Designing an antibody against a bacterial DUF4325 protein

The target is a bacterial protein containing a DUF4325 domain, with this sequence: MAVLPMLKINIKKEFREDYLSRAAGEKLRSKILEARQRGERVELDFSGVTIASVSFFDEGIAKLAEQGWTKKKFEESVHLKDLQARDKILLQEICENRGLV

The binder is an antibody Fv, which starts as follows: VH: EVQLQQFGAELVKPGASVKISCKASGYTFTKHPMDWVKQSHGKSLEWIGDIVPEEGDAVYNQKFKGKATLTVDKSSSTAYMELRSLTSEDTAIYYCARNRVRTLDHWGQGTSVTVSS VL: DIVMTQSPSSLSVSAGEKVTMSCKSSQSLLASDDGNQALAWYQQKPGQPPKLLISGASKRASGVPDRFTGSGSGTDFTLTISSVQAEDLAVYYCQNAVILPLTFGAGTKLELK

Co-folded model of the target and the binder:
């Protein structure tokens, strides 16, 4: 069985914003779901991201729970690179609130 | 039960610095950011910044960059805020508060800082 | 920064009366299209620190009585106290919880006649 391909997304380049919005989150979630349907894993590169809103993480990641995703499925499918510690904590809390555990 | 312990008063001279503490108990200190909030007499609440205890990483409201420095001591579950170059405009009550999804769900009793002219 | 505007600045009512107060934000506090609102309400009684009342615009914090109701969406939010009691004498603040810096309204002071 071949190793699954990895789609790499640079968040700052992809969204070209100093501030990551709800709309950016919606686009991110679509890309993750599309990659999953193709059998691909996703690396999200947060290098250079200084400010992200609650809505970005909720729309982009935590709402994967509406597709039945668990924390295990998320970790198998998505790698988070260079995410700042405060954003890791925020993301974990938002995911817990939506049941993505 | 979550508790954030602060001492009640500091009297300081203009131009000096003060370092105030916030001792946390009743939860895993490293799992939540700690926020600091200023309340001047008769005024609203102003967010100063937060600190992530696990890494000591702090972010500041632009209004307080250069004024406040946030630190933690993980071994004692204590957060600190140092205010430097004090003026009468720094006279206020300063709260620490536990952050959960950018909501401040538990607050210390506050430390009153008075800068004598 | 998101500006939080509260009105009125003060209210004077009799015990048992219904009270409403307004909080408006300069930007939407909608966290997702399914209705999550990143808006918090705090109560500050005289001589005490603020206490969380409401998160997510409408979710009561633990131990908060049923008479406190938060509602609203987007940029317009309301805190309602259905039957004011003596212990409700306080200043009430709303807070943007969607993005940094965290910002607060100027407060609504509730006084009892």
């Amino acid at each position: 069985m071949a190793v699954l391909p990895m789609l790499k997304i640079n968040i700052k380049k992809e969204f070209r914003e100093d501030y990551l919005s709800r709309a950016a989150g919606e686009k991110l979630r679509s890309k993750i779901l599309e990659a999953r349907q193709r059998g691909e894993r996703v690396e999200l590169d947060f290098s250079g991201v200084t400010i992200a809103s609650v809505s970005f993480f909720d729309e982009g990641i935590a709402k994967l729970a509406e597709q039945g995703w668990t924390k295990k499925k998320f970790e198998e499918s998505v790698h988070l690179k260079d995410l700042q510690a405060r954003d890791k904590i925020l993301l974990q809390e938002i995911c817990e609130n939506r049941g993505l555990v | 039960e979550v508790q954030l312990q602060q001492f009640g008063a500091e009297l300081v001279k203009p131009g000096a610095s003060v370092k105030i503490s916030c001792k946390a108990s009743g939860y895993t200190f490293t799992k939540h950011p700690m926020d600091w909030v200023k309340q001047s007499h008769g005024k609203s609440l102003e967010w100063i910044g937060d600190i992530v205890p696990e890494e000591g990483d702090a972010v500041y409201n632009q209004k307080f960059k250069g004024k406040a420095t946030l630190t933690v001591d993980k071994s004692s579950s204590t957060a600190y805020m140092e205010l430097r170059s004090l003026t009468s405009e720094d006279t206020a009550i300063y709260y620490c508060a536990r952050n959960r999804v950018r909501t401040l769900d538990h607050w210390g009793q506050g430390t009153s800082v008075t800068v004598s002219s | 920064d998101i500006v939080m505007t509260q009105s009125p600045s003060s209210l004077s009512v009799s015990a048992g009366e219904k009270v409403t107060m307004s909080c408006k934000s300069s930007q939407s506090l909608l966290a997702s299209d399914d209705g999550n609102q990143a808006l918090a309400w705090y109560q500050q009684k005289p001589g005490q620190p603020p206490k969380l009342l409401i998160s997510g615009a409408s979710k009561r914090a633990s131990g908060v009585p049923d008479r406190f109701t938060g509602s609203g969406s987007g940029t317009d939010f309301t805190l309602t106290i259905s039957s004011v009691q003596a212990e409700d004498l306080a200043v009430y603040y709303c807070q943007n919880a969607v993005i940094l810096p965290l910002t607060f309204g100027a407060g609504t002071k509730l006084e009892l006649k």

The site is mostly helical, including V54, S55, D58, E59, K63 and the stretch from A85 to R98, with A52 and S53 in a loop. Binder residues are marked VH or VL, unmarked residues are the target's, and numbering is sequential along each chain. All structures and outcomes here are model predictions, unverified by experiment. Each mutant is compared with the baseline, the best design so far.

Problem: VL V98 makes a backbone-to-backbone hydrogen bond with V54. Is VL V98H predicted to outperform the baseline?

Solution: No, it is on par. Histidine keeps that bond and rests against S55, apparently to little benefit.

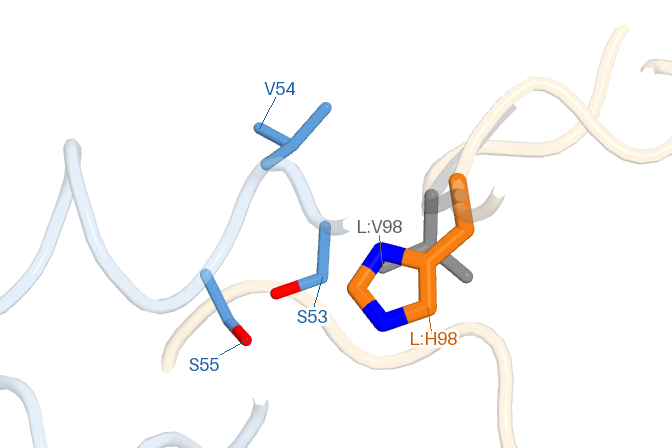
VL V98H beside S53, V54 and S55, with the old side chain gray, the new one orange and target residues blue. Each close-up shows one of several predicted models, with close polar atoms joined by dashes; the description keeps to bonds found in a majority of the models.

Problem: VH D50 forms a salt bridge with R86. Is VH D50Y expected to weaken binding?

Solution: Yes, greatly. The model cannot place this mutant reliably, so its contacts are unknown. Losing the charge that pairs with R86 is a plausible cause.

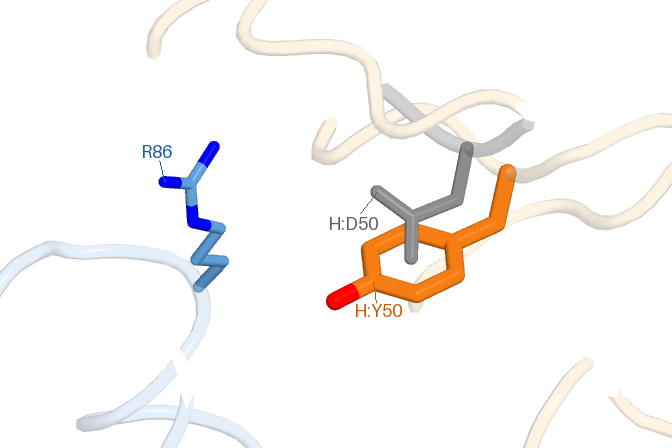
VH D50Y with target R86.

Problem: VH T30 grazes I89, and VH K31 grazes I89 and E93. Would VH T30Y/K31L hurt predicted binding?

Solution: No, it likely has no real effect. The tyrosine finds no stable contact and the leucine stays peripheral. VH R100 gains a hydrogen bond to N97, without evident benefit.

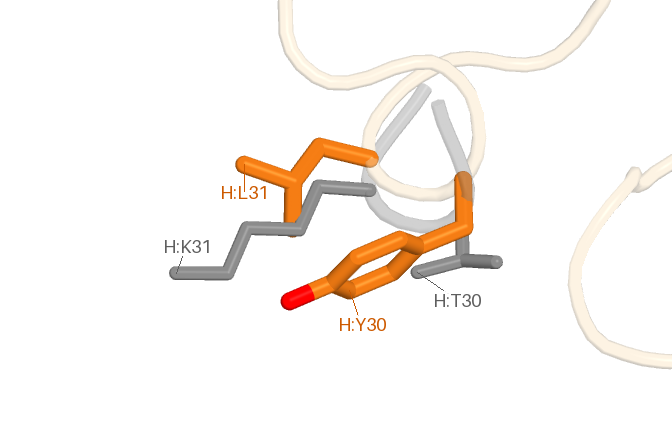
VH T30Y/K31L, with no target residue near enough to draw.

Problem: VH V52 lies against A85, R86 and I89. Does VH V52A improve predicted affinity?

Solution: No, affinity is poorer. No dependable pose emerges, but alanine may be too small to fill the space.

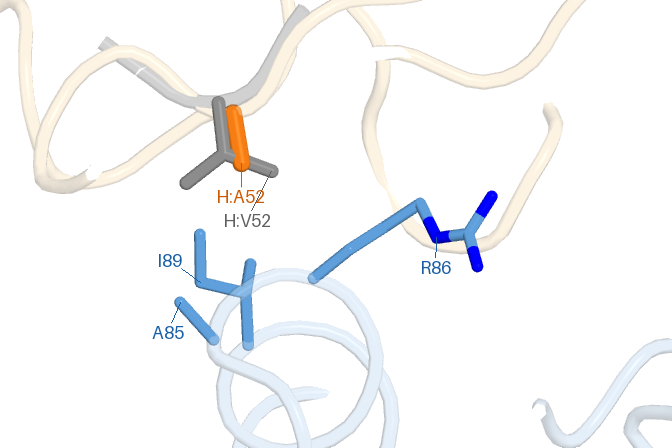
VH V52A with target A85, R86 and I89.

Problem: VH V101 presses on E93 and hydrogen-bonds to it through the backbone. How does VH V101A stack up in predicted binding?

Solution: Far ahead, and it becomes the baseline. The backbone bond survives, while VH R100 now lies against E93 and hydrogen-bonds to N97. The smaller side chain probably lets this CDR-H3 loop settle against the helix.

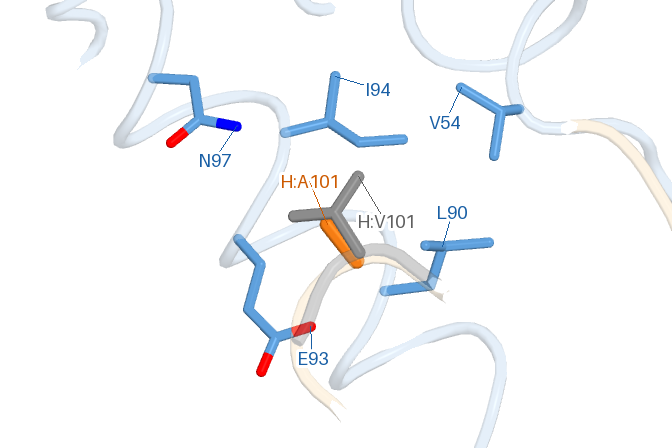
VH V101A with target L90, E93, I94 and N97.

Problem: VL V98 holds V54 through its backbone. Is it correct that VL V98N outperforms the baseline in the model?

Solution: Correct, and the edit is carried forward. Asparagine keeps that bond and adds hydrogen bonds to the backbone of V54 and S55 and to the S55 side chain. Its amide seems well matched to these polar groups. VL S32 also meets E59, and VL A38 meets V54.

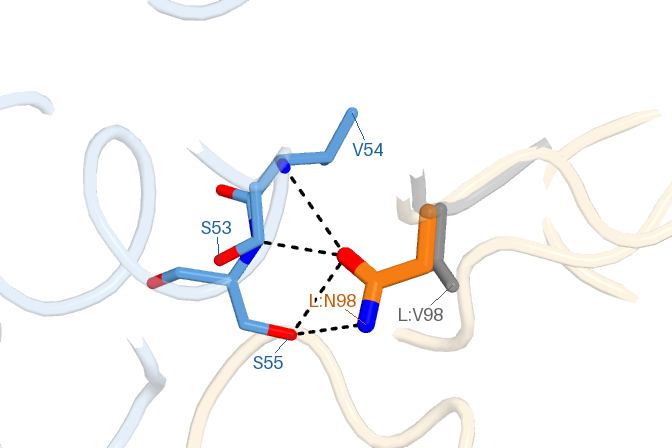
VL V98N with target S53, V54 and S55.

Problem: VH V52 now rests on R86 alone. Might VH V52Y make a weaker binder in the model?

Solution: Yes, a weaker one. Tyrosine reaches A85, R86 and I89, and VH D57 bridges to R86, but VH P33 leaves I89, VL I99 leaves Y19, and VL D33 loses its salt bridge to K63. With alanine also worse, this spot seems to suit a medium-sized side chain.

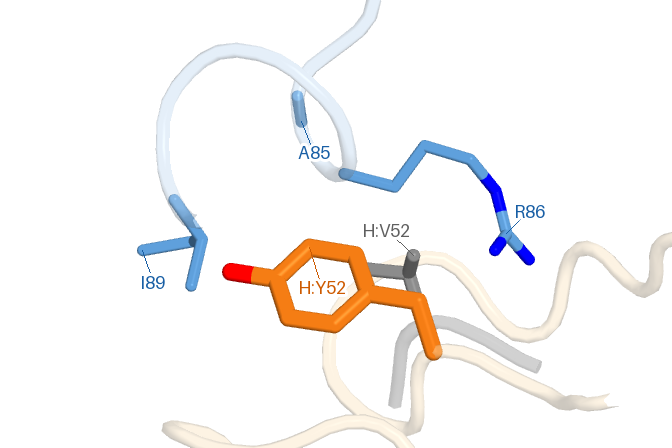
VH V52Y with target A85, R86 and I89.

Problem: VL A97 only brushes V54. Would VL A97P be expected to hurt binding?

Solution: Yes, badly. Proline also just brushes V54. VL Q37 gains contact there, but VH R102 leaves V54, VL A31 leaves D58 and VL S32 leaves E59. The rigid ring may distort CDR-L3 and unsettle neighboring loops.

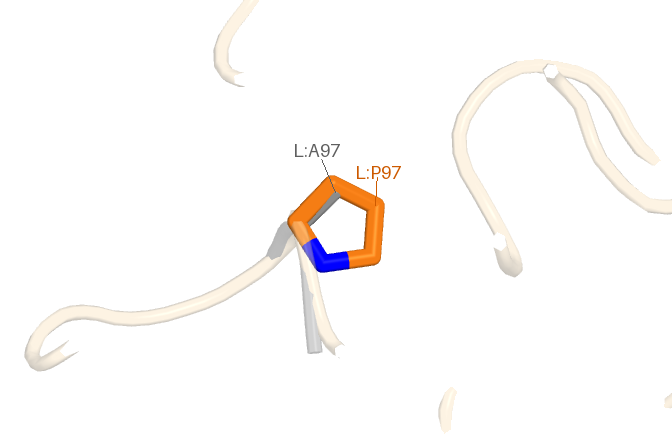
VL A97P, with no target residue near enough to draw.

Problem: VL N98 hydrogen-bonds with V54 and S55. Does VL N98S give better predicted affinity?

Solution: No, far poorer. Serine keeps only the backbone bond to V54, probably being too short to replace the amide. VH R102 gains a bond to the I51 backbone, but VL A38 leaves V54 and VL I99 leaves Y19.

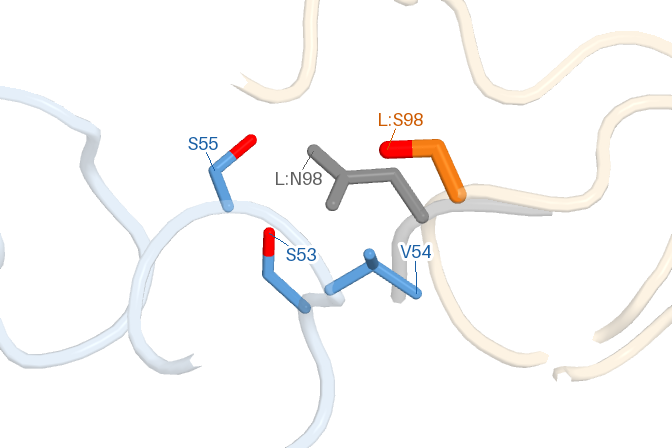
VL N98S with target S53, V54 and S55.

Problem: VL N98 engages V54 and S55 with both backbone and side chain. How does VL N98L compare in predicted binding?

Solution: Far behind. Again only the backbone bond remains, and VL A31 and VL A38 lose their contacts, although VH D57 bridges to R86. Leucine is about asparagine's size, so the amide's hydrogen bonding appears to be what matters.

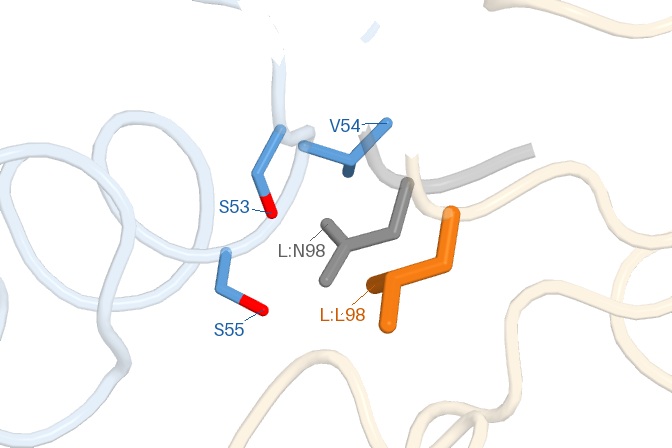
VL N98L with target S53, V54 and S55.

Problem: VH D50 pairs with the positive charge of R86. Is VH D50F predicted to outperform the baseline?

Solution: No, it underperforms by a wide margin. The ring lies against R86, and VL I99 loses Y19. Packing seems a poor substitute for the salt bridge.

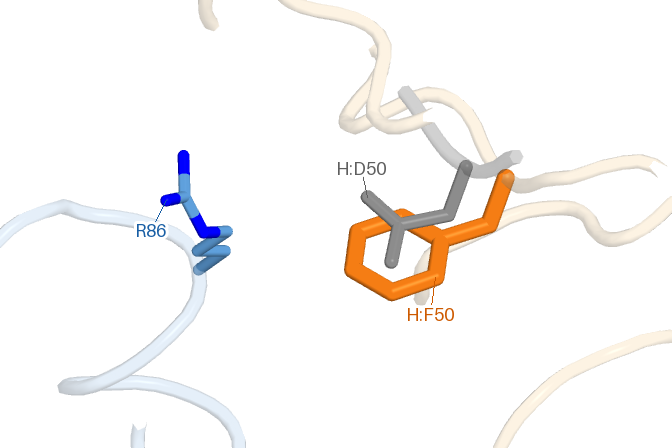
VH D50F with target R86.

Problem: VH R100 rests on E93, forms a salt bridge with E96 and hydrogen-bonds to N97. Is VH R100K expected to weaken binding?

Solution: Yes, it is weaker. Lysine merely skims E93, and contacts with V54, D58 and E59 go too, though VL D33 bridges to R22. Charge alone appears insufficient without arginine's reach and broad hydrogen-bonding tip.

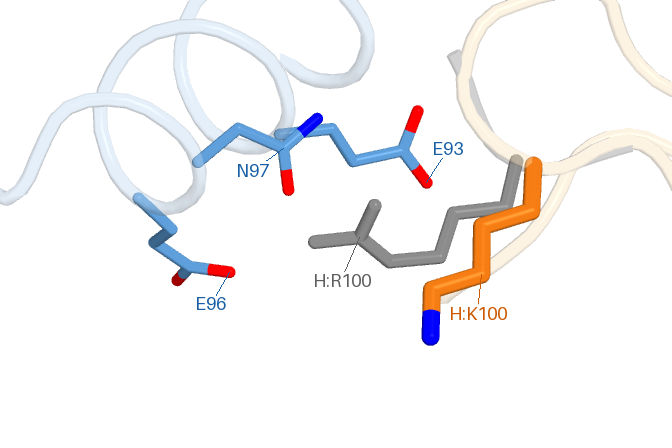
VH R100K with target E93, E96 and N97.

Problem: VH D50 is still salt-bridged to R86. Would VH D50Q hurt predicted binding?

Solution: Yes, severely. Glutamine makes no lasting contact, the binder shifts, and contacts with R22, V54 and D58 are lost. Polar and aromatic replacements alike fare poorly, which points to the negative charge.

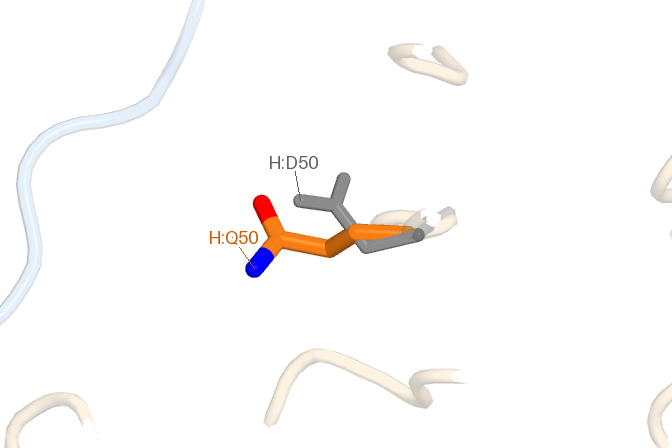
VH D50Q, with the old binder overlaid on the new pose and no target residue near enough to draw.

Problem: VH R102 hydrogen-bonds to the A52 backbone, lies against V54 and L90, and bridges to D87. VL D33 bridges to K63 and bonds to E59 through its backbone, but sits near the like charges of E26 and E59. Does VH R102H/VL D33S improve predicted affinity?

Solution: Yes, and both edits join the baseline. Histidine nestles against A52, V54 and L90, while serine keeps the backbone bond and hydrogen-bonds to E59 and K63. VL L100 reaches A52, though VL A31 leaves D58 and VL I99 leaves Y19. Relieved repulsion or a snugger ring could explain the gain, but neither edit is tested alone.

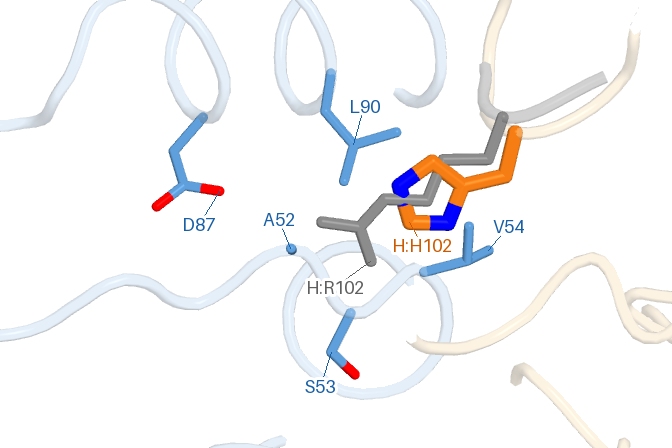
VH R102H with target A52, S53, V54, D87 and L90.

Problem: VL A97 makes only glancing contact with V54. How does VL A97E stack up in predicted binding?

Solution: Roughly level, so the baseline stays. Glutamate is just as peripheral, and VL A38 leaves V54. This tolerance suggests that proline's trouble lies in the backbone.

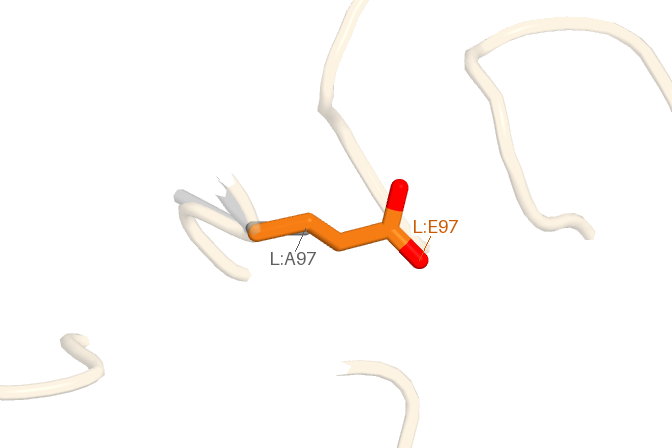
VL A97E, with no target residue near enough to draw.

Problem: VH N99 skims E93. Is it correct that VH N99A outperforms the baseline in the model?

Solution: Incorrect; it is on par and is not kept. Alanine also skims E93. VH H32 loses its hydrogen bond to E93 and VL S32 its packing on E59, at no evident cost.

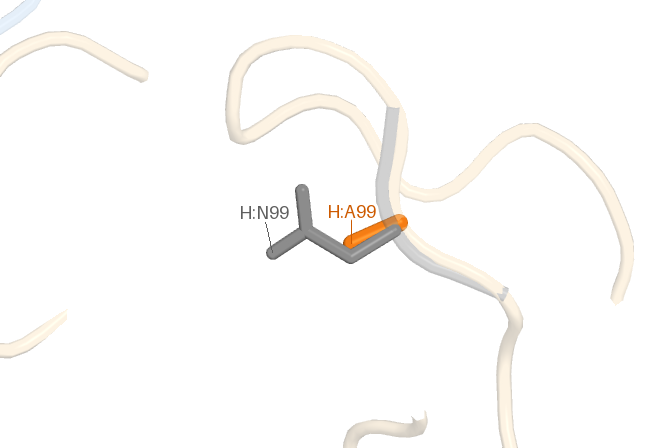
VH N99A, with no target residue near enough to draw.

Problem: VH P33 sits against I89. Might VH P33V make a weaker binder in the model?

Solution: Not weaker, just equivalent, and the baseline stands. Valine covers I89 too, so either small nonpolar side chain seems to serve.

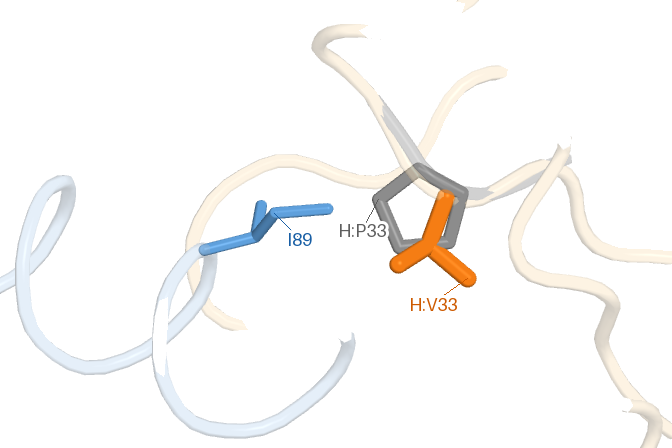
VH P33V with target I89.

The best design carries VH V101A/R102H and VL D33S/V98N. It is predicted to bind far better than the start, with a confidently modelled interface. Its sequence is: VH: EVQLQQFGAELVKPGASVKISCKASGYTFTKHPMDWVKQSHGKSLEWIGDIVPEEGDAVYNQKFKGKATLTVDKSSSTAYMELRSLTSEDTAIYYCARNRAHTLDHWGQGTSVTVSS VL: DIVMTQSPSSLSVSAGEKVTMSCKSSQSLLASSDGNQALAWYQQKPGQPPKLLISGASKRASGVPDRFTGSGSGTDFTLTISSVQAEDLAVYYCQNANILPLTFGAGTKLELK

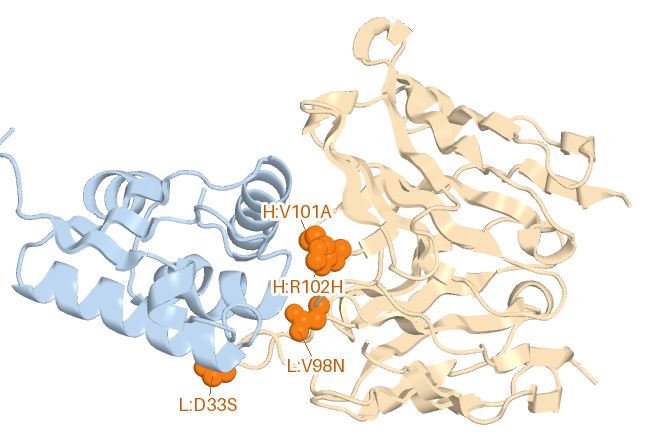
The final complex, with the target pale blue, the binder pale orange and the changed side chains as orange spheres.

The predictions favor a binder that meets R86 with aspartate at VH 50 and a medium-sized nonpolar residue such as valine at VH 52. Along E93, E96 and N97, they favor arginine at VH 100 beside a small alanine at VH 101. At V54 and S55, they favor the amide of asparagine at VL 98. Histidine at VH 102, against A52, V54 and L90, and neutral serine at VL 33, by E59 and K63, are favored as a pair.

The predictions argue against removing the charge at VH 50, shrinking VH 52 or making it bulky, putting lysine at VH 100, using serine or leucine at VL 98, and placing proline at VL 97. The edits tried at VH 30, 31, 33 and 99 make little predicted difference.